Nanobody mutations against a DUF2384 domain-containing protein

The starting design is a 112-residue nanobody set against a largely helical DUF2384 domain-containing protein from Nocardioidaceae. All structures here are models, so read every effect on binding as a prediction rather than a measurement.

Target: MPVNELAELLRPFWSEEKVCRELALAEHELRDLEAHDDILALPTSDPTPVNIYPVEQFERADGRVRVRPALQAVFRELRATDRWTVAIAALRTAAPELDDRTPLDAARDGVAPERLAAYARRLAAEWR

Starting design: EVQLVESGGGLVQAGGSLRLSCVASGITIRRSLLAWYRQPPGNERDWVATIFDDLTLYADSVKGRFTVSRDNAKNTLYLQMNSLEPEDTATYYCWDEMRKIWGQGTLVTVSS

Folding the sequences together gives this model.
């Protein structure tokens, strides 16, 4: 996995500290989001890996920062897939099923989480 | 049975070109994250190139000389290698990241 090259395509990122600050989370709450695939966390290639968080997954709603619900639906359906691969698929890869949009752009346009989940299930099935 | 089978390796003079093929069977590669790796004699396997849909990435050592591509109709991944150098001598492997499978490898020898 060419982690450094993928990171160049997926910039910008937040650190764990920044995520906790912006989302008003305690550390254990961030761990809970990760455990349920409700946030996309990407491990670095360092000898002691740390997580970095693509900023584009977040939105501002009602004066608060949160993970885009439609993208959470994608992350959950792709839970068995490498996190860097999920990031590329969700943030950079347009699909005919989404009217030639990325899942991120579809989410920005207000496409329902259920439609993105259905797309993600089809994608996961093609990989199996 | 899921398989990746490389071909197209051989002996070539420096400055020459080769095209490697990786034919997939038992899977559809259309949306897989696929890569080429190479293992020089006596060394570790090094990343060469990645393709995912229309996205391509290359190791610095091969940028501008190598091109990765895919033919979905033939279920085949390609590596076009131009301006070959003796340092490109290696066994070349294709890799499917989704399924964590390697091909058997194809040997490329670049002579001075």
């Amino acid at each position: 996995m060419p982690v450094n090259e993928l990171a160049e395509l997926l910039r910008p990122f937040w650190s764990e500290e920044k995520v906790c600050r912006e989302l008003a989370l305690a550390e254990h709450e961030l761990r809970d989001l990760e455990a349920h695939d409700d946030i996309l966390a990407l491990p670095t290639s360092d000898p002691t890996p740390v997580n970095i968080y693509p900023v584009e997954q977040f939105e501002r709603a009602d004066g608060r920062v949160r993970v885009r619900p439609a993208l959470q639906a994608v992350f959950r359906e792709l839970r068995a897939t490498d996190r860097w691969t999920v990031a590329i698929a969700a943030l950079r890869t347009a699909a005919p099923e989404l009217d030639d949009r990325t899942p991120l752009d579809a989410a920005r346009d207000g496409v329902a989480p259920e439609r993105l989940a259905a797309y993600a299930r089809r994608l996961a099935a093609e990989w199996r | 049975e899921v398989q990746l089978v490389e071909s197209g390796g051989g002996l070539v003079q420096a400055g020459g070109s080769l095209r490697l093929s990786c034919v997939a069977s038992g899977i559809t590669i259309r949306r897989s994250l696929l890569a080429w790796y190479r293992q020089p004699p006596g060394n570790e396997r090094d990343w060469v190139a990645t393709i995912f849909d229309d996205l391509t990435l290359y190791a610095d050592s091969v940028k501008g000389r190598f091109t990765v591509s895919r033919d979905n109709a033939k279920n085949t991944l390609y590596l076009q290698m131009n301006s070959l150098e003796p340092e490109d001598t290696a066994t070349y492997y294709c890799w499917d990241e989704m399924r964590k499978i390697w091909g058997q490898g194809t040997l490329v020898t670049v002579s001075s």

Numbering runs sequentially along each chain, not by an antibody scheme. The binder's CDR1 reaches target Glu97 and Glu126, CDR2 lies across target Leu9, Ile88 and Thr93, and CDR3 meets both ends of the target chain. In the framework, binder Trp47 rests on target Pro2 and Glu5, and binder Tyr37 hydrogen-bonds to the backbone of target Met1.

Each candidate is made from, and compared with, the best design so far. Mutated residues are always the binder's, and the residues they contact are the target's.

1. Phe52 rests on Ile88, Ala89 and Trp127, and Leu55 on Leu9 and Ile88. What is the predicted binding outcome of phenylalanine 52 to tyrosine with leucine 55 to isoleucine? Result: Essentially unchanged binding, so the starting design stays. The binder sits differently, with Tyr52 against Arg92 and hydrogen-bonded to its backbone, and Ile55 on Leu9. The new contacts may simply offset those lost.

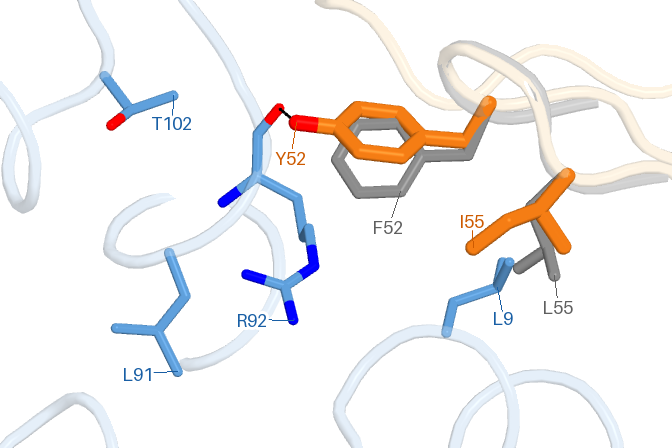
Phenylalanine 52 to tyrosine and leucine 55 to isoleucine, superimposed near target Leu9 and Arg92, with old side chains gray, new ones orange and target residues blue. The close-ups each come from a single predicted structure, whose polar contacts are dashed; a bond that most other predictions lack is treated as absent in the text.

2. Arg31 forms salt bridges with target Glu97 and Glu126, Ser32 grazes Trp127, binder Glu97 touches Met1, and Arg99 hydrogen-bonds to the Glu126 and Trp127 backbone. Do arginine 31 to valine, serine 32 to glycine, glutamate 97 to threonine and arginine 99 to tyrosine tighten predicted binding? Result: No; it is far weaker. No reliable pose emerges. Losing both arginines beside an acidic patch is a plausible cause.

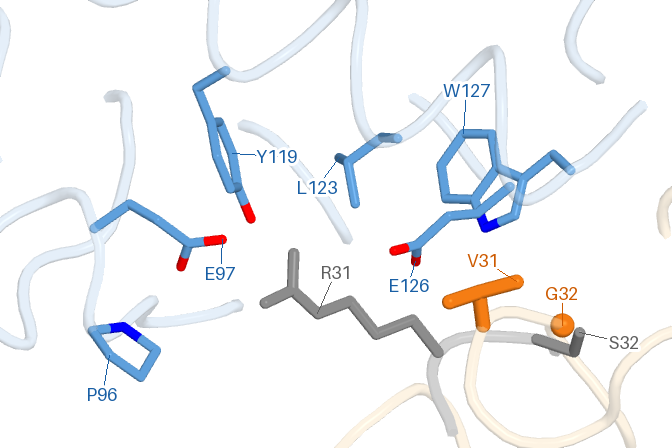
Arginine 31 to valine and serine 32 to glycine, near target Glu97, Glu126 and Trp127.

3. Leu55 covers Leu9 and Ile88, while Arg99 lies against Trp127. With leucine 55 to methionine and arginine 99 to proline, does the modelled binder hold on more tightly? Result: Seemingly not; its grip loosens greatly. Its placement is uncertain. Proline cannot replace arginine's hydrogen bonds and may distort CDR3, though methionine could share the blame.

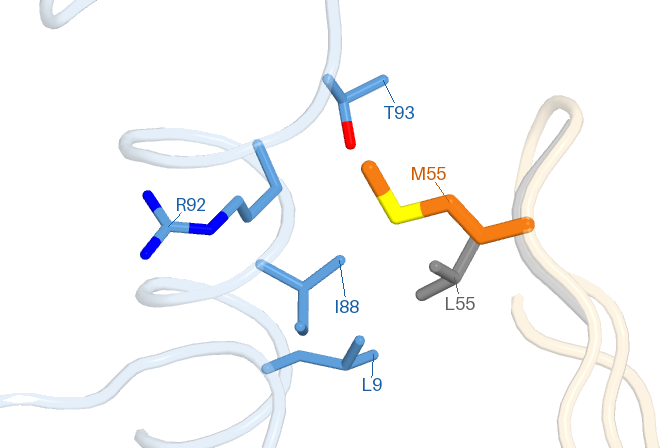
Leucine 55 to methionine, overlaid on the earlier pose near target Leu9 and Ile88.

4. Asp53 touches Thr93, and Leu57 nestles against Glu5, Leu6 and Leu9 on the target's first helix. Do aspartate 53 to glutamate and leucine 57 to glutamine cost predicted affinity? Result: Yes, much affinity is lost. The complex cannot be modelled with confidence. A polar amide probably suits the two target leucines poorly.

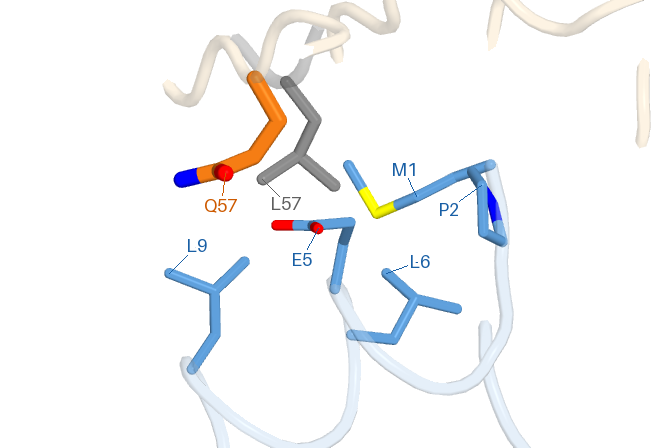
Leucine 57 to glutamine, near target Glu5, Leu6 and Leu9.

5. Ser32 only brushes Trp127, whereas Phe52 sits against it, Ile88 and Ala89. Characterise the predicted outcome of serine 32 to valine with phenylalanine 52 to alanine. Result: Severely impaired binding. There is no dependable pose. Alanine may leave a gap, offering neither nonpolar bulk nor a hydrogen-bonding side chain.

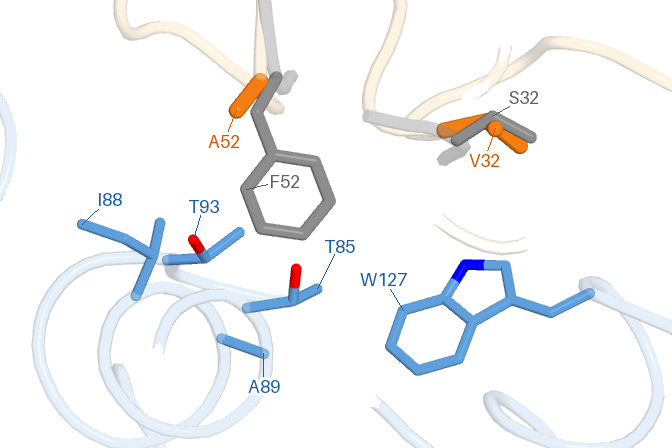
Phenylalanine 52 to alanine and serine 32 to valine, overlaid on the earlier pose near target Ile88 and Trp127.

6. Leu33 in CDR1 touches Thr85, and Leu55 in CDR2 meets Leu9 and Ile88. Is the candidate with leucine 33 to phenylalanine and leucine 55 to isoleucine predicted to bind more tightly? Result: Yes, and it becomes the best design so far. Phe33 reaches Met1 and Leu6 as well as Thr85, Ile55 moves to Arg92, and binder Phe52 adds Thr93. The larger ring may fill nonpolar space, although neither mutation is tested alone.

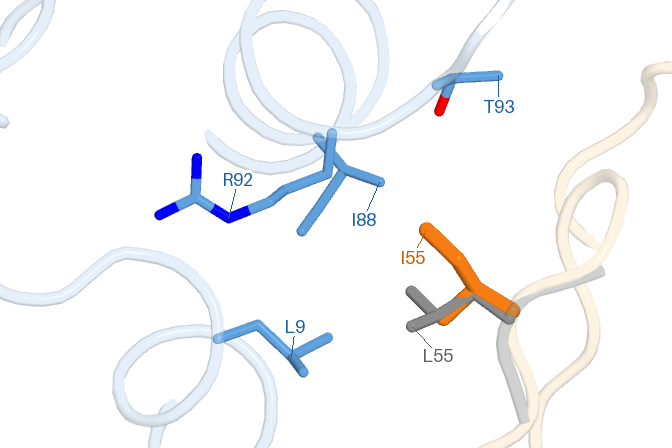
Leucine 55 to isoleucine, near target Leu9, Ile88 and Arg92.

7. Arg31 pairs with two glutamates, Thr50 skims Pro2, Phe52 spans Ile88, Ala89, Thr93 and Trp127, and Arg99 binds backbone near the target's C-terminus. Do arginine 31 to threonine, threonine 50 to isoleucine, phenylalanine 52 to alanine and arginine 99 to tyrosine strengthen the modelled grip? Result: Seemingly not; it loosens sharply. No convincing pose is found, perhaps because salt bridges and packing disappear together.

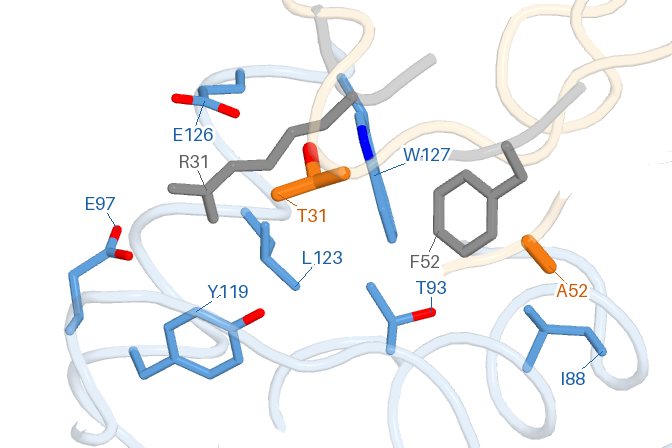
Arginine 31 to threonine and phenylalanine 52 to alanine, near target Ile88, Glu97, Glu126 and Trp127.

8. Ile29 in CDR1 has no consistent target contact, while Phe52 lies on Ile88, Ala89, Thr93 and Trp127. Does the candidate with isoleucine 29 to leucine and phenylalanine 52 to tyrosine lose predicted affinity? Result: No, it gains affinity, and both mutations carry forward. Leu29 also stays off the target and Tyr52 keeps the same neighbours, so the contacts leave the gain unexplained.

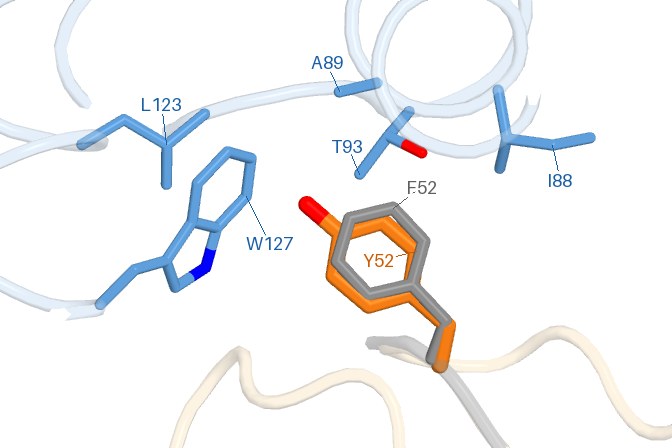
Phenylalanine 52 to tyrosine, near target Ile88, Ala89, Thr93 and Trp127.

9. Asp53 rests on Thr93, and Arg99 hydrogen-bonds to the backbone of Glu126, Trp127 and Arg128. Characterise the predicted outcome of aspartate 53 to threonine with arginine 99 to glutamate. Result: Greatly impaired binding. Thr53 still touches Thr93, and new salt bridges join Glu99 to Arg128 and binder Arg30 to Glu126. These apparently cannot make up for the lost bonds, as glutamate cannot donate to backbone carbonyls.

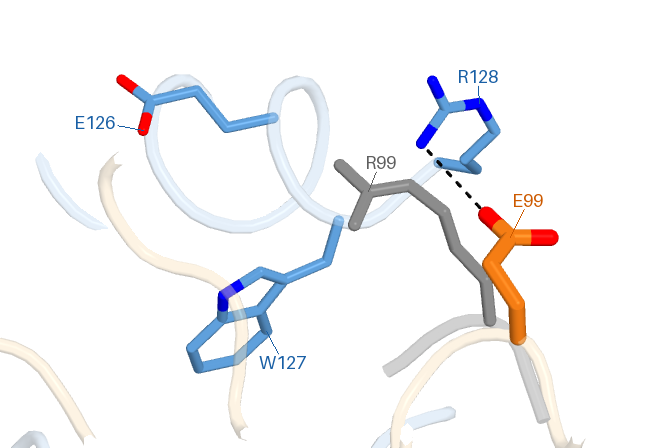
Arginine 99 to glutamate, near target Glu126, Trp127 and Arg128.

10. Arg31 holds its salt bridges, Thr50 grazes Pro2, Leu57 lies on the first helix, and binder Glu97 sits near Met1 and Asp82. Do arginine 31 to serine, threonine 50 to serine, leucine 57 to lysine and glutamate 97 to valine tighten predicted binding? Result: No; it is much weaker. The binder adopts another pose: Ser31 makes only glancing contacts, Ser50 and Lys57 meet Trp127, and Val97 meets Arg122 and Glu126. Removing a charged anchor and a nonpolar one together may explain the move.

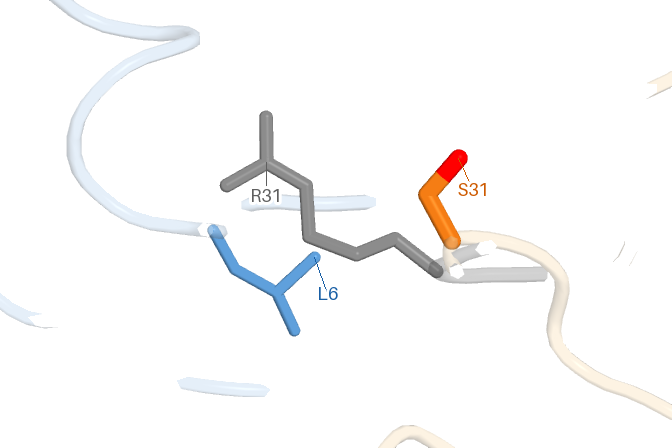
Arginine 31 to serine, with both designs superimposed near target Leu6.

11. Tyr52 covers Ile88 and its neighbours, Leu57 the first helix, Met98 Thr85 and Trp127, and Arg99 the C-terminal backbone. With tyrosine 52 to valine, leucine 57 to threonine, methionine 98 to serine and arginine 99 to asparagine, is the modelled hold tighter? Result: Seemingly not; it slackens drastically. The pose is unresolved. All four side chains shrink or shorten, probably stripping away too much contact.

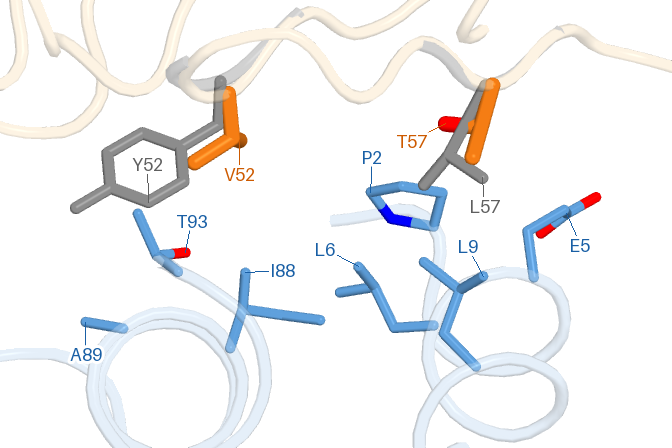
Tyrosine 52 to valine and leucine 57 to threonine, overlaid on the earlier pose near target Leu6, Leu9 and Ile88.

12. Thr50 brushes Pro2, Tyr52 lies on Ile88, Ala89, Thr93 and Trp127, Tyr58 skims Glu5, and binder Glu97 touches Met1 near the like-charged Asp82. Do threonine 50 to leucine, tyrosine 52 to glutamate, tyrosine 58 to leucine and glutamate 97 to histidine cost predicted affinity? Result: No, affinity rises, and all four carry forward. Leu50 packs against Met1 and Pro2, Glu52 hydrogen-bonds to Thr93, Leu58 makes no lasting contact, and His97 hydrogen-bonds to Asp82 and Thr85. Binder Phe33 trades Met1 and Leu6 for Ile88, and binder Tyr37 loses its hydrogen bond. Relieved repulsion and new contacts plausibly outweigh the losses, but no single mutation can be credited.

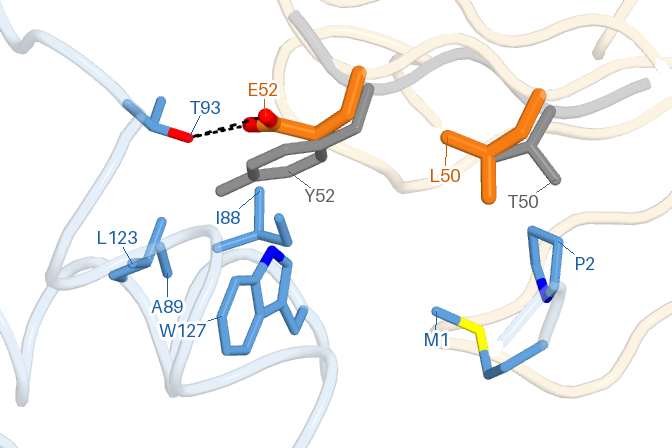
Tyrosine 52 to glutamate and threonine 50 to leucine, near target Met1, Pro2 and Thr93.

13. His97 bonds to Asp82 and Thr85, and Met98 lies between Thr85 and Trp127. Characterise the predicted outcome of histidine 97 to methionine with methionine 98 to isoleucine. Result: Heavily impaired binding. The pose shifts, with Met97 reaching Leu6 and Ile88, Ile98 reaching Ala89 and Leu123, and binder Glu52 pairing with Arg92. However, the histidine's hydrogen bonds and both salt bridges of binder Arg31 vanish, suggesting that extra packing cannot replace them.

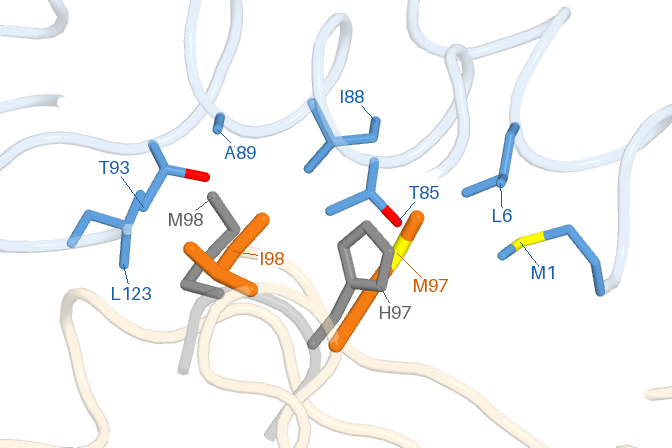
Methionine 98 to isoleucine and histidine 97 to methionine, superimposed near target Leu6, Thr85 and Ile88.

14. Glu52 and Asp53 contact Thr93, Ile55 touches Arg92, and His97 bonds to Asp82 and Thr85. Do glutamate 52 to valine, aspartate 53 to glycine, isoleucine 55 to leucine and histidine 97 to aspartate tighten predicted binding? Result: No; it is far weaker. Val52 and Leu55 find Ile88, but Gly53 loses contact and Asp97 scarcely reaches Met1 and Thr85. Lost hydrogen bonds and a negative charge returned near Asp82 are likely contributors.

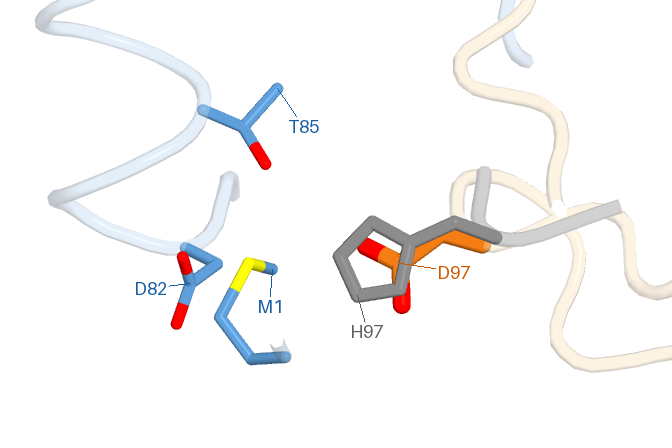
Histidine 97 to aspartate, near target Met1, Asp82 and Thr85.

15. Phe33 rests on Thr85 and Ile88, Asp53 on Thr93 and Leu57 on the first helix, while Arg99 bonds to the Glu126 backbone. Do phenylalanine 33 to leucine, aspartate 53 to glutamate, leucine 57 to phenylalanine and arginine 99 to serine firm up the modelled grip? Result: Seemingly not; it weakens greatly. With no trustworthy pose the cause is unclear, though position 57 may need leucine's shape as well as its nonpolar character.

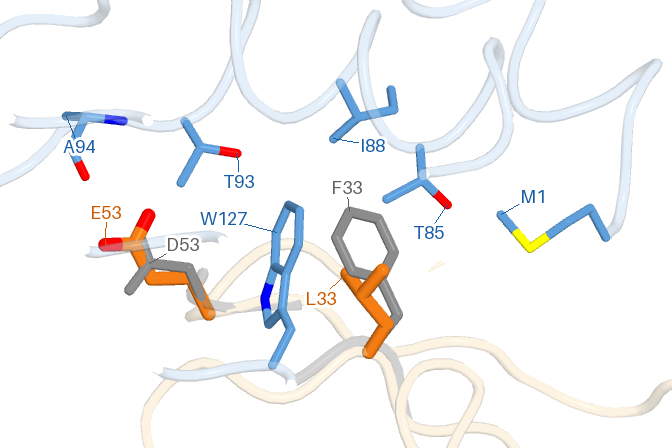
Phenylalanine 33 to leucine and aspartate 53 to glutamate, overlaid on the earlier pose near target Thr85, Ile88 and Thr93.

16. His97 contacts Met1, Asp82 and Thr85, and Met98 touches Thr85 and Trp127. Do histidine 97 to aspartate and methionine 98 to asparagine cost predicted affinity? Result: Yes, a great deal is lost. The binder cannot be placed reliably. Aspartate probably repels Asp82, and the short, polar asparagine is a poor match for Trp127.

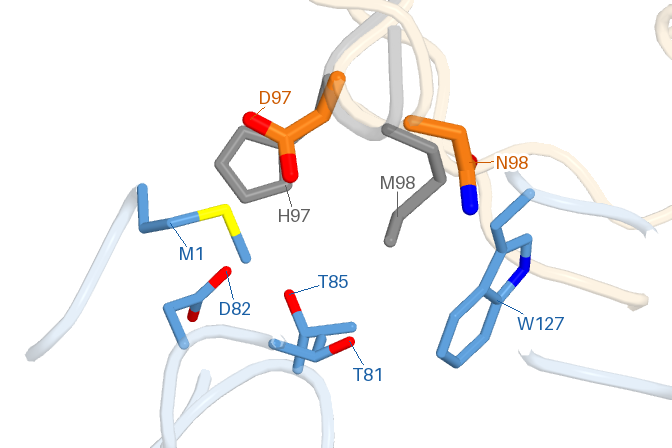
Histidine 97 to aspartate and methionine 98 to asparagine, overlaid on the earlier pose near target Asp82, Thr85 and Trp127.

Candidate 12 is the overall best, with a confidently modelled interface and far better predicted binding than the start. Its new residues are Leu29, Phe33, Leu50, Glu52, Ile55, Leu58 and His97.

Final design: EVQLVESGGGLVQAGGSLRLSCVASGITLRRSFLAWYRQPPGNERDWVALIEDDITLLADSVKGRFTVSRDNAKNTLYLQMNSLEPEDTATYYCWDHMRKIWGQGTLVTVSS

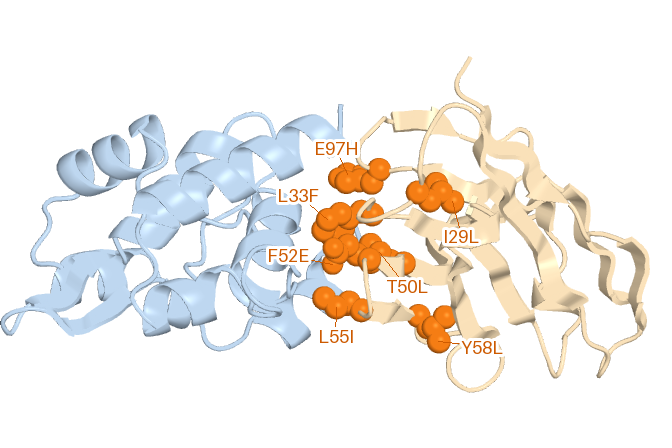
The whole final complex, with the target pale blue, the binder pale orange and side chains that differ from the start as orange spheres.

The predictions favor positive charge at the target's acidic patch: binder Arg31 pairs with target Glu97 and Glu126, while binder Arg30 and Arg99 also engage Glu126. They favor nonpolar cover elsewhere, with binder Trp47, Leu50 and Leu57 on the target's N-terminal stretch, Phe33 on target Thr85 and Ile88, and Met98 on target Trp127. Binder position 97 does best with histidine, hydrogen-bonding to target Asp82 and Thr85. Position 52 accepts an aromatic ring or a glutamate bonded to target Thr93.

The predictions argue against alanine or valine at binder position 52, aspartate at 97, and extra packing gained at the expense of salt bridges. Every candidate replacing binder Arg31, Asp53, Leu57, Met98 or Arg99 fares far worse, so these are best kept, although each is only ever changed alongside other mutations.